Client: The target is an archaeal DsrE family protein: MSCWILPKMEKSLHSQLRRFNNLREGIKMVKYTFLVCTEPYKYEAIDSMLNIAEAILKKGNEIRGFFFFGSGVYNIKRDINPGTTCRNIPERLEKFIMKHNIKAVGCSTWISMTGLKSECFIDGAYEEGLGDLSNWVSESEKLIVFGAGG
The starting minibinder is: GQIIPLNLGGNPFLLDLFKNAKPGGLNIQFYTAPNAEDDEDDKEVIRNLRKIAEKYDASLILERVSAKSSQ

Consultant: All structures and binding outcomes here are computed predictions, and none has been measured.

Client: Would Tyr56→Glu in the binder's helix be expected to raise or lower binding?

Consultant: Raise it, most likely, so this becomes the current lead. Glu56 still touches target Tyr43 but hydrogen-bonds to target Glu44's backbone instead of Tyr43's. Neighbouring acids should repel, so the gain may come from the shifted pose, where binder Leu26 reaches target Thr38 and binder Ile52 reaches target Phe146.

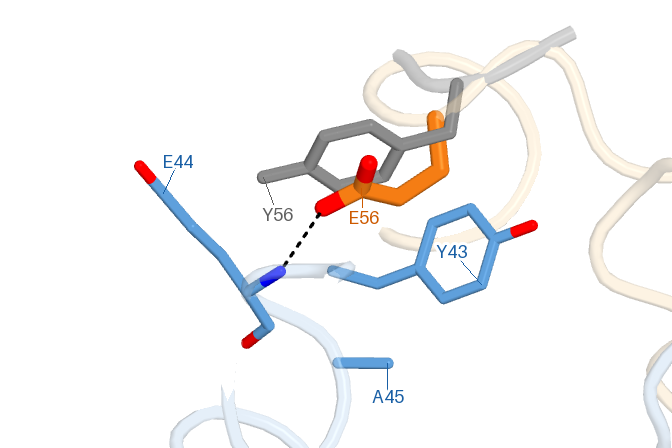
Tyr56→Glu beside target Tyr43, Glu44 and Ala45, with the old side chain gray, the new orange and the target blue. Throughout, dashed lines are the polar contacts of just the one model drawn; a bond that most other predictions lack is treated as absent in the text.

Client: Is Leu6→Tyr + Asn48→Glu + Glu56→His + Arg64→Ile neutral for predicted binding?

Consultant: No, it's predicted to be detrimental. His56 removes the charge repulsion, but Glu48 loses Asn48's contact with target Ile52, and binder Ala33 and Ala36 leave target Glu141. Positions 6 and 64 make no lasting contact either way.

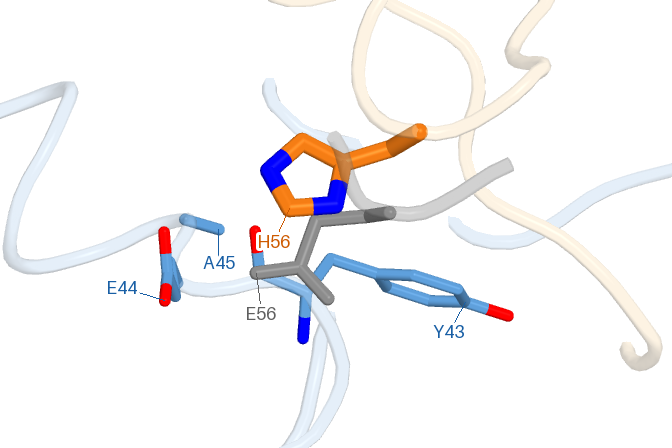
Glu56→His near target Tyr43, Glu44 and Ala45.

Client: True or false: Thr32→Arg + Ile52→Phe weakens predicted binding.

Consultant: True, predicted binding becomes much weaker. Arg32 loses threonine's hydrogen bond to target Lys142 and puts like charges together. Phe52 keeps isoleucine's contacts with target Ala45, Ser48 and Phe146, but its bulk may displace the helix, since binder Val45 leaves target Ile56.

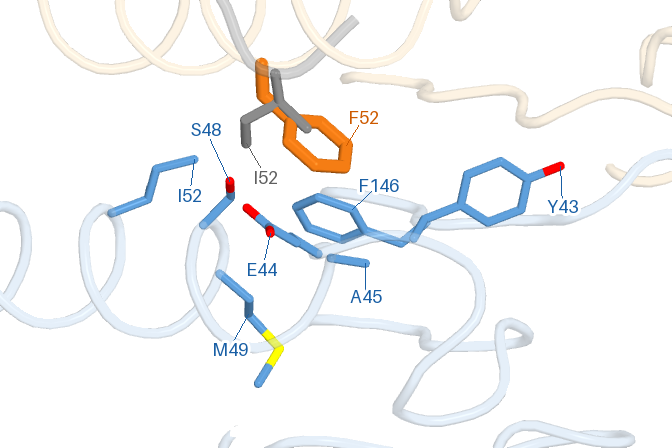
Ile52→Phe among target residues including Ala45, Ser48 and Phe146.

Client: Is Thr32→His + Asp41→Tyr + Glu44→Tyr predicted to raise or lower binding?

Consultant: Lower it, most likely by a lot. His32 keeps the hydrogen bond to target Lys142. The tyrosines settle against target Ala55, but Asp41's hydrogen bond to target Asn61 and binder Glu44's salt bridge to target Lys59 disappear. Rings may suit this polar edge less than acids do.

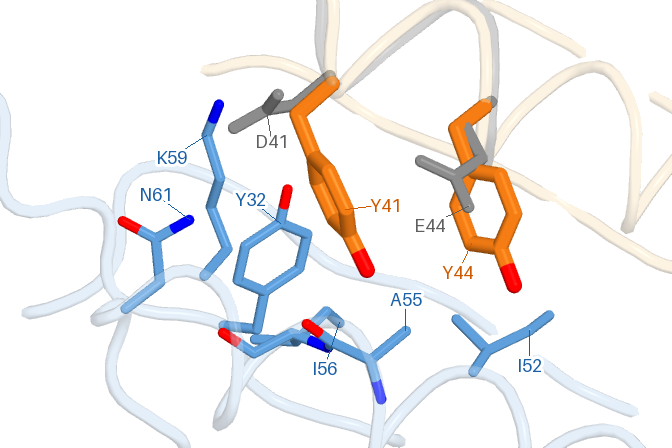
Asp41→Tyr and Glu44→Tyr near target Ala55, Ile56, Lys59 and Asn61.

Client: Is Leu8→Phe, in the binder's first strand, neutral?

Consultant: Yes, neutral in the prediction. Either residue touches target Leu130 and hydrogen-bonds through its backbone to target Ser134, so the ring apparently adds little.

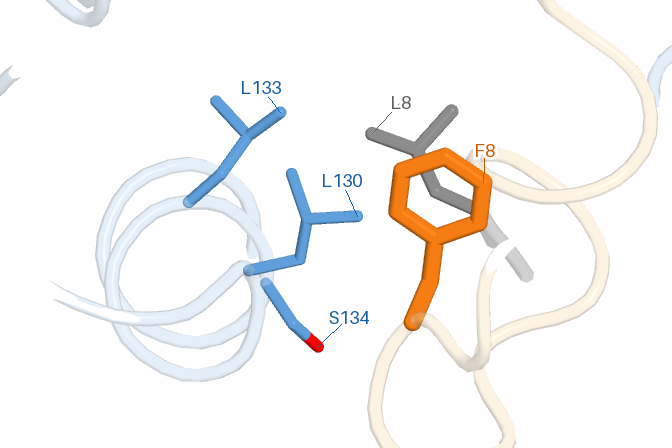
Leu8→Phe beside target Leu130, Leu133 and Ser134.

Client: True or false: Leu17→Phe + Glu44→Leu + Asn48→Glu weakens modelled binding.

Consultant: False; predicted binding barely shifts. Phe17 keeps target Val145 but loses Leu35, while Glu48 still meets target Ile52. Leu44 rests against target Lys59 without the salt bridge, suggesting that bridge is dispensable.

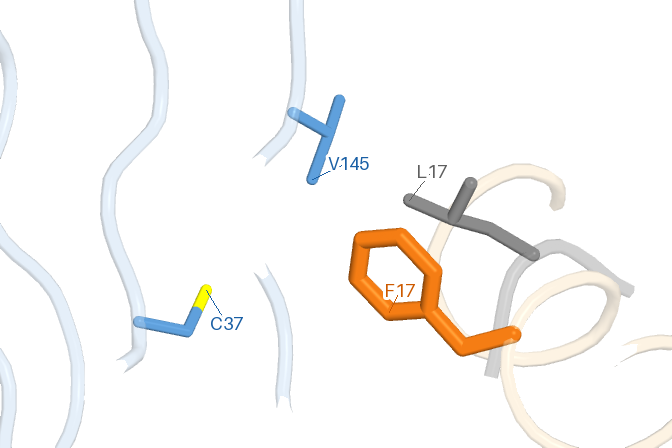
Leu17→Phe near target Cys37 and Val145, with the old binder laid onto the new pose.

Client: Would Lys22→Arg be expected to raise or lower binding?

Consultant: Neither; it would likely leave predicted binding unchanged. This loop residue gives up a backbone hydrogen bond with target Gly149 and only grazes target Ala148, so it seems peripheral.

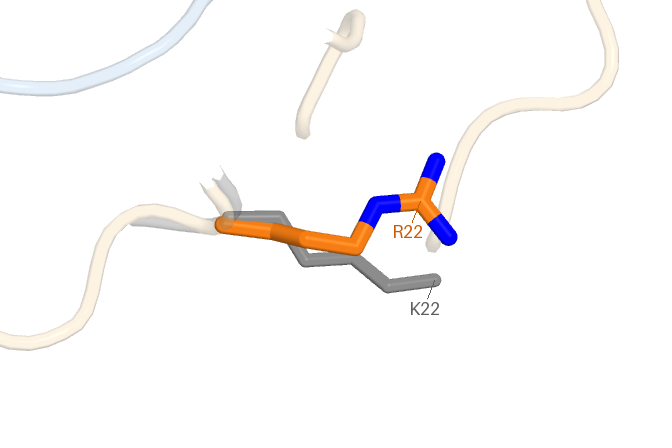
Lys22→Arg with the old binder laid onto the new pose and no target residue close enough to draw.

Client: Is Phe18→Leu + Gln29→Met + Thr32→Leu + Val45→Ala neutral?

Consultant: No, it's predicted to be highly detrimental, and no reliable complex emerges. In the lead, Phe18 touches target Phe69, Gln29 pairs with target Val145, and Thr32 hydrogen-bonds to target Lys142. Val45 nestles among target Tyr32, Ile52 and Ile56, where alanine could leave a gap, though no single change can be blamed.

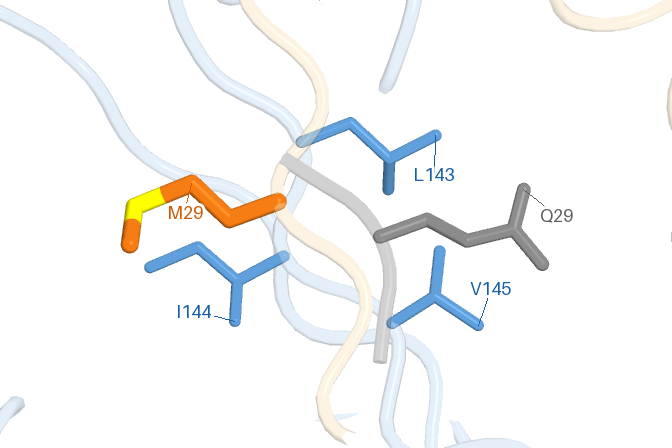
Gln29→Met beside target Leu143, Ile144 and Val145.

Client: True or false: Phe30→Trp + Glu56→Tyr is expected to weaken binding.

Consultant: False, predicted binding strengthens, and both changes enter the current lead. Trp30 keeps target Lys142 and Ile144 and also reaches target Tyr32. Tyr56 replaces repulsion from target Glu44 with a hydrogen bond, and binder Asp38 and Asp39 gain salt bridges to target Lys142 and Lys31. Since glutamate beat tyrosine earlier, position 56 may depend on its context.

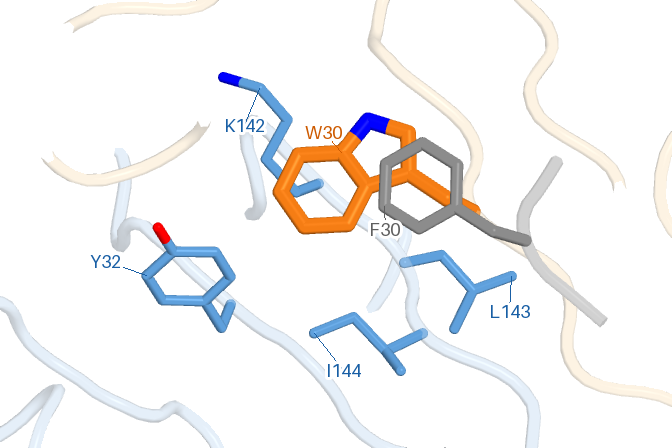
Phe30→Trp among target Tyr32, Lys142, Leu143 and Ile144.

Client: Is Ile4→Phe + Pro23→Gln expected to raise or lower binding?

Consultant: Neither; predicted binding stays about level. Phe4 finds target Leu130, where isoleucine had no stable partner, but that seems to add little. Gln23, like proline, only brushes target Gly149 and Gly150.

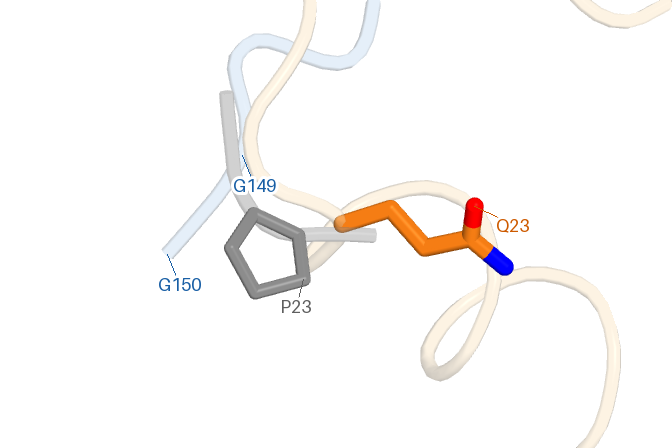
Pro23→Gln near target Gly149 and Gly150.

Client: Is Leu14→His + Trp30→Phe + Ala33→Ser neutral?

Consultant: No, it's predicted to be beneficial, giving the next current lead. Phe30 keeps tryptophan's partners, Ser33 retains the backbone bond to target Glu141, and His14 loses a faint contact with target Ser134. The gain may lie in the first strand's new placement: binder Asn7 pairs with target Ser138, and binder Leu8 moves from target Leu130 to Val137.

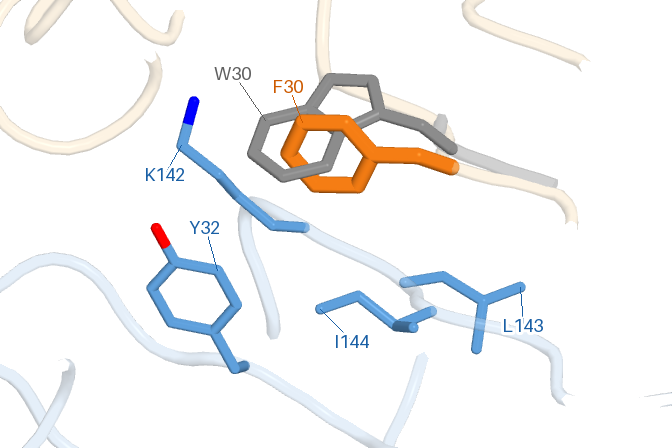
Trp30→Phe beside target Tyr32, Lys142, Leu143 and Ile144.

Client: True or false: Gly1→Ser + Asn7→Glu + Ile28→Leu + Ala36→Ser weakens computed binding.

Consultant: False, it is predicted to bind more strongly and becomes the current lead. The changed residues explain little: Ser1 stays free, Glu7 keeps the backbone bond to target Ser138, Leu28 still meets target Phe146, and Ser36 eases away from target Glu141. Elsewhere, binder Ser33 adds a hydrogen bond to Glu141 and binder Val45 reaches target Ile144, which may help.

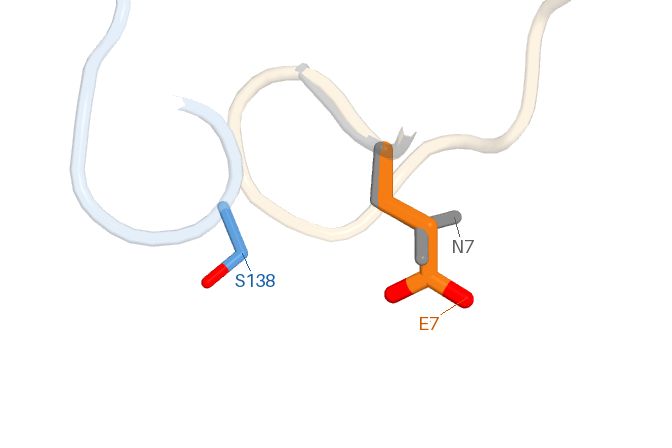
Asn7→Glu beside target Ser138.

Client: Would Glu7→Leu + Gly10→Ala + Leu15→Glu + Asn48→Arg be expected to raise or lower binding?

Consultant: Lower it sharply, most likely. Positions 7 and 10 lose their backbone bonds to target Ser138, and binder Leu6 and Leu8 leave target Val137. Charged Glu15 abandons hydrophobic target Val145, which leucine covered. Arg48's added contact with target Ala55 apparently cannot compensate.

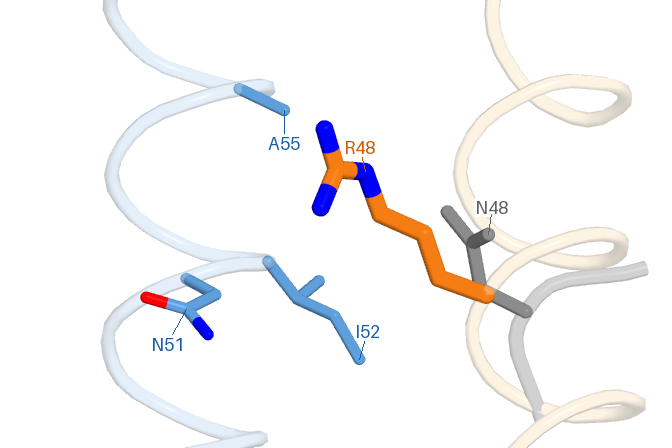
Asn48→Arg near target Asn51, Ile52 and Ala55.

Client: Is Glu7→Gln + Phe30→His + Tyr31→Ile + Tyr56→Leu neutral?

Consultant: No, it's predicted to be very detrimental, with no dependable binding arrangement. The lead's Tyr31 lies against target Leu143, Tyr56 against target Tyr43, and Phe30 against target Tyr32 and Ile144. Polar histidine may suit that last, greasy site poorly, but the changes can't be separated.

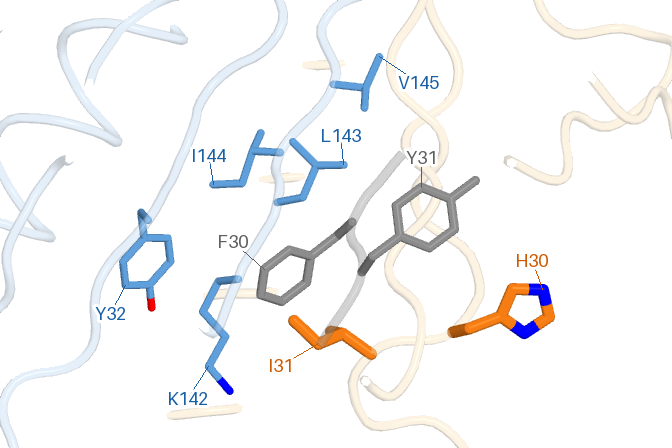
Phe30→His and Tyr31→Ile near target Tyr32 and Lys142 through Val145, with the variant laid onto the earlier pose.

Client: True or false: Leu6→Met + Leu8→Ala + Phe30→Asn + Glu44→Ser is expected to weaken binding.

Consultant: True, predicted binding becomes far weaker, and the model finds no convincing fit. Leu6 and Leu8 cover target Val137 in the lead. Shrinking Leu8 and Phe30 probably strips hydrophobic contact from both sides of the paired strands, and Ser44 cannot form the salt bridge to target Lys59.

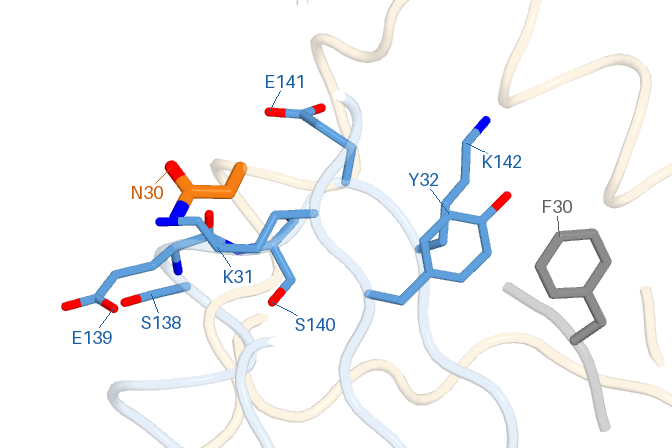
Phe30→Asn near target Tyr32 and Lys142, with the variant laid onto the earlier pose.

Client: Is Gly9→Ile + Pro23→Tyr + Tyr31→Ile + Leu49→Ile predicted to raise or lower binding?

Consultant: Lower it, most likely. Ile9 trades glycine's backbone bonds with target Val137 and Ser140 for a bond with Ser138, perhaps distorting the loop. Ile49 touches target Ile144 instead of Ile52 and Phe146. Ile31 preserves the pairing with target Leu143, and Tyr23 leans on target Gly150.

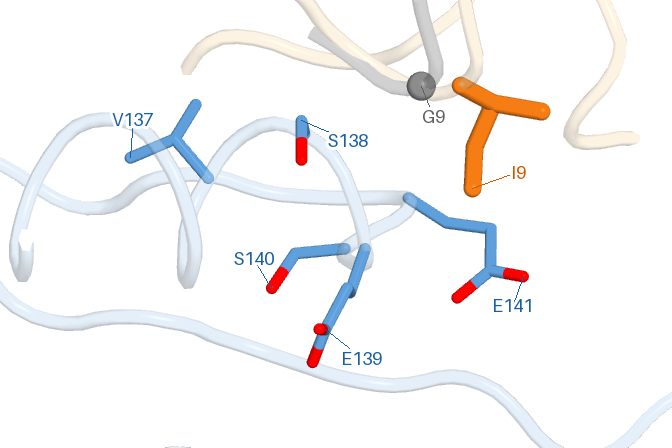
Gly9→Ile beside target Val137 through Glu141.

Client: Is Gly10→Ile + Val45→Ile neutral?

Consultant: No, it's predicted to be strongly detrimental. Ile45 keeps target Tyr32 and Ile56 while swapping Ile144 for Ile52. Ile10 loses the backbone bond to target Ser138, and binder Leu6 and Gly9 leave target Val137. Alanine at position 10 also lost that bond, so the loop may need glycine's flexibility.

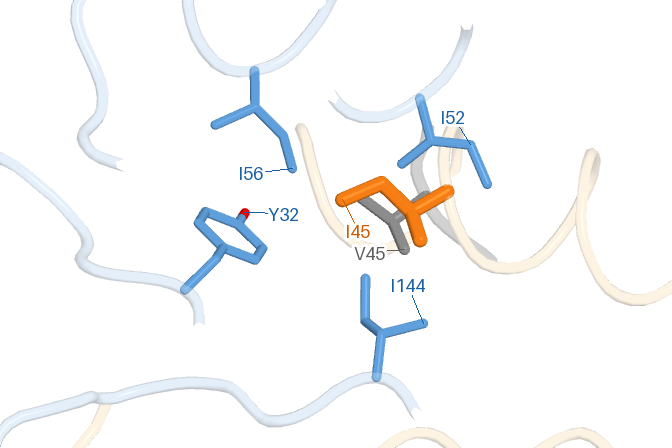
Val45→Ile among target Tyr32, Ile52, Ile56 and Ile144.

Client: True or false: Leu49→Arg weakens modelled binding.

Consultant: True, predicted binding becomes much weaker, with no trustworthy complex. Leu49 sits against target Ile52 and Phe146, and burying a charge between those hydrophobic side chains is probably too costly.

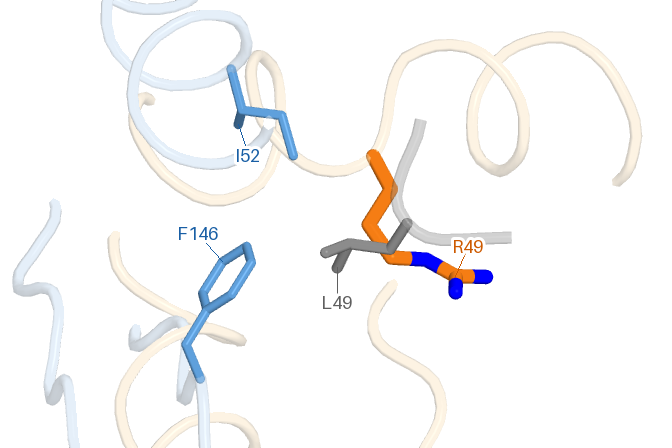
Leu49→Arg beside target Ile52 and Phe146, with the variant laid onto the earlier pose.

Client: Which design is best overall?

Consultant: The current lead, with a confidently modelled interface and far better predicted binding than the start. Positions 30 and 56 are back to their original residues, leaving Gly1→Ser + Asn7→Glu + Leu14→His + Ile28→Leu + Ala33→Ser + Ala36→Ser.

Its sequence is: SQIIPLELGGNPFHLDLFKNAKPGGLNLQFYTSPNSEDDEDDKEVIRNLRKIAEKYDASLILERVSAKSSQ

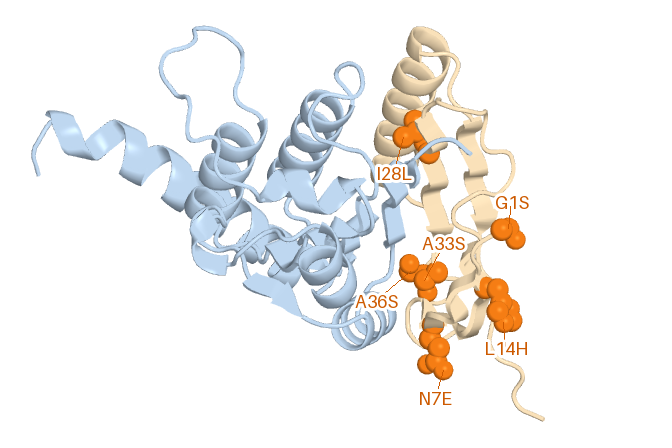
The final complex, with the target pale blue, the binder pale orange and side chains that differ from the start as orange spheres.

Client: What does this target want from a binder?

Consultant: The predictions favor a strand, around binder positions 27 to 33, pairing backbone to backbone with target Glu141 through Gly147. It carries Leu or Ile at 28 against target Phe146, and Phe or Trp at 30 against target Tyr32 and Ile144. The binder's helix supplies hydrophobic Val45, Leu49 and Ile52 to the patch around target Ile52, Ile56 and Phe146.

Binder Leu6 and Leu8 cover target Val137, with Gly9 and Gly10 bonding to the nearby backbone. At the polar rim, binder Thr32 and Asp42 meet target Lys142, and binder Asp41 meets target Asn61. Position 56 accepts Tyr or Glu depending on context, and 22 and 23 appear tolerant.

The clearest thing to avoid is a charge at 49. The predictions also disfavor replacing Gly9, Gly10 or Thr32, resizing Val45, enlarging Ile52, or placing a polar residue at 30, though that evidence comes only from combined changes.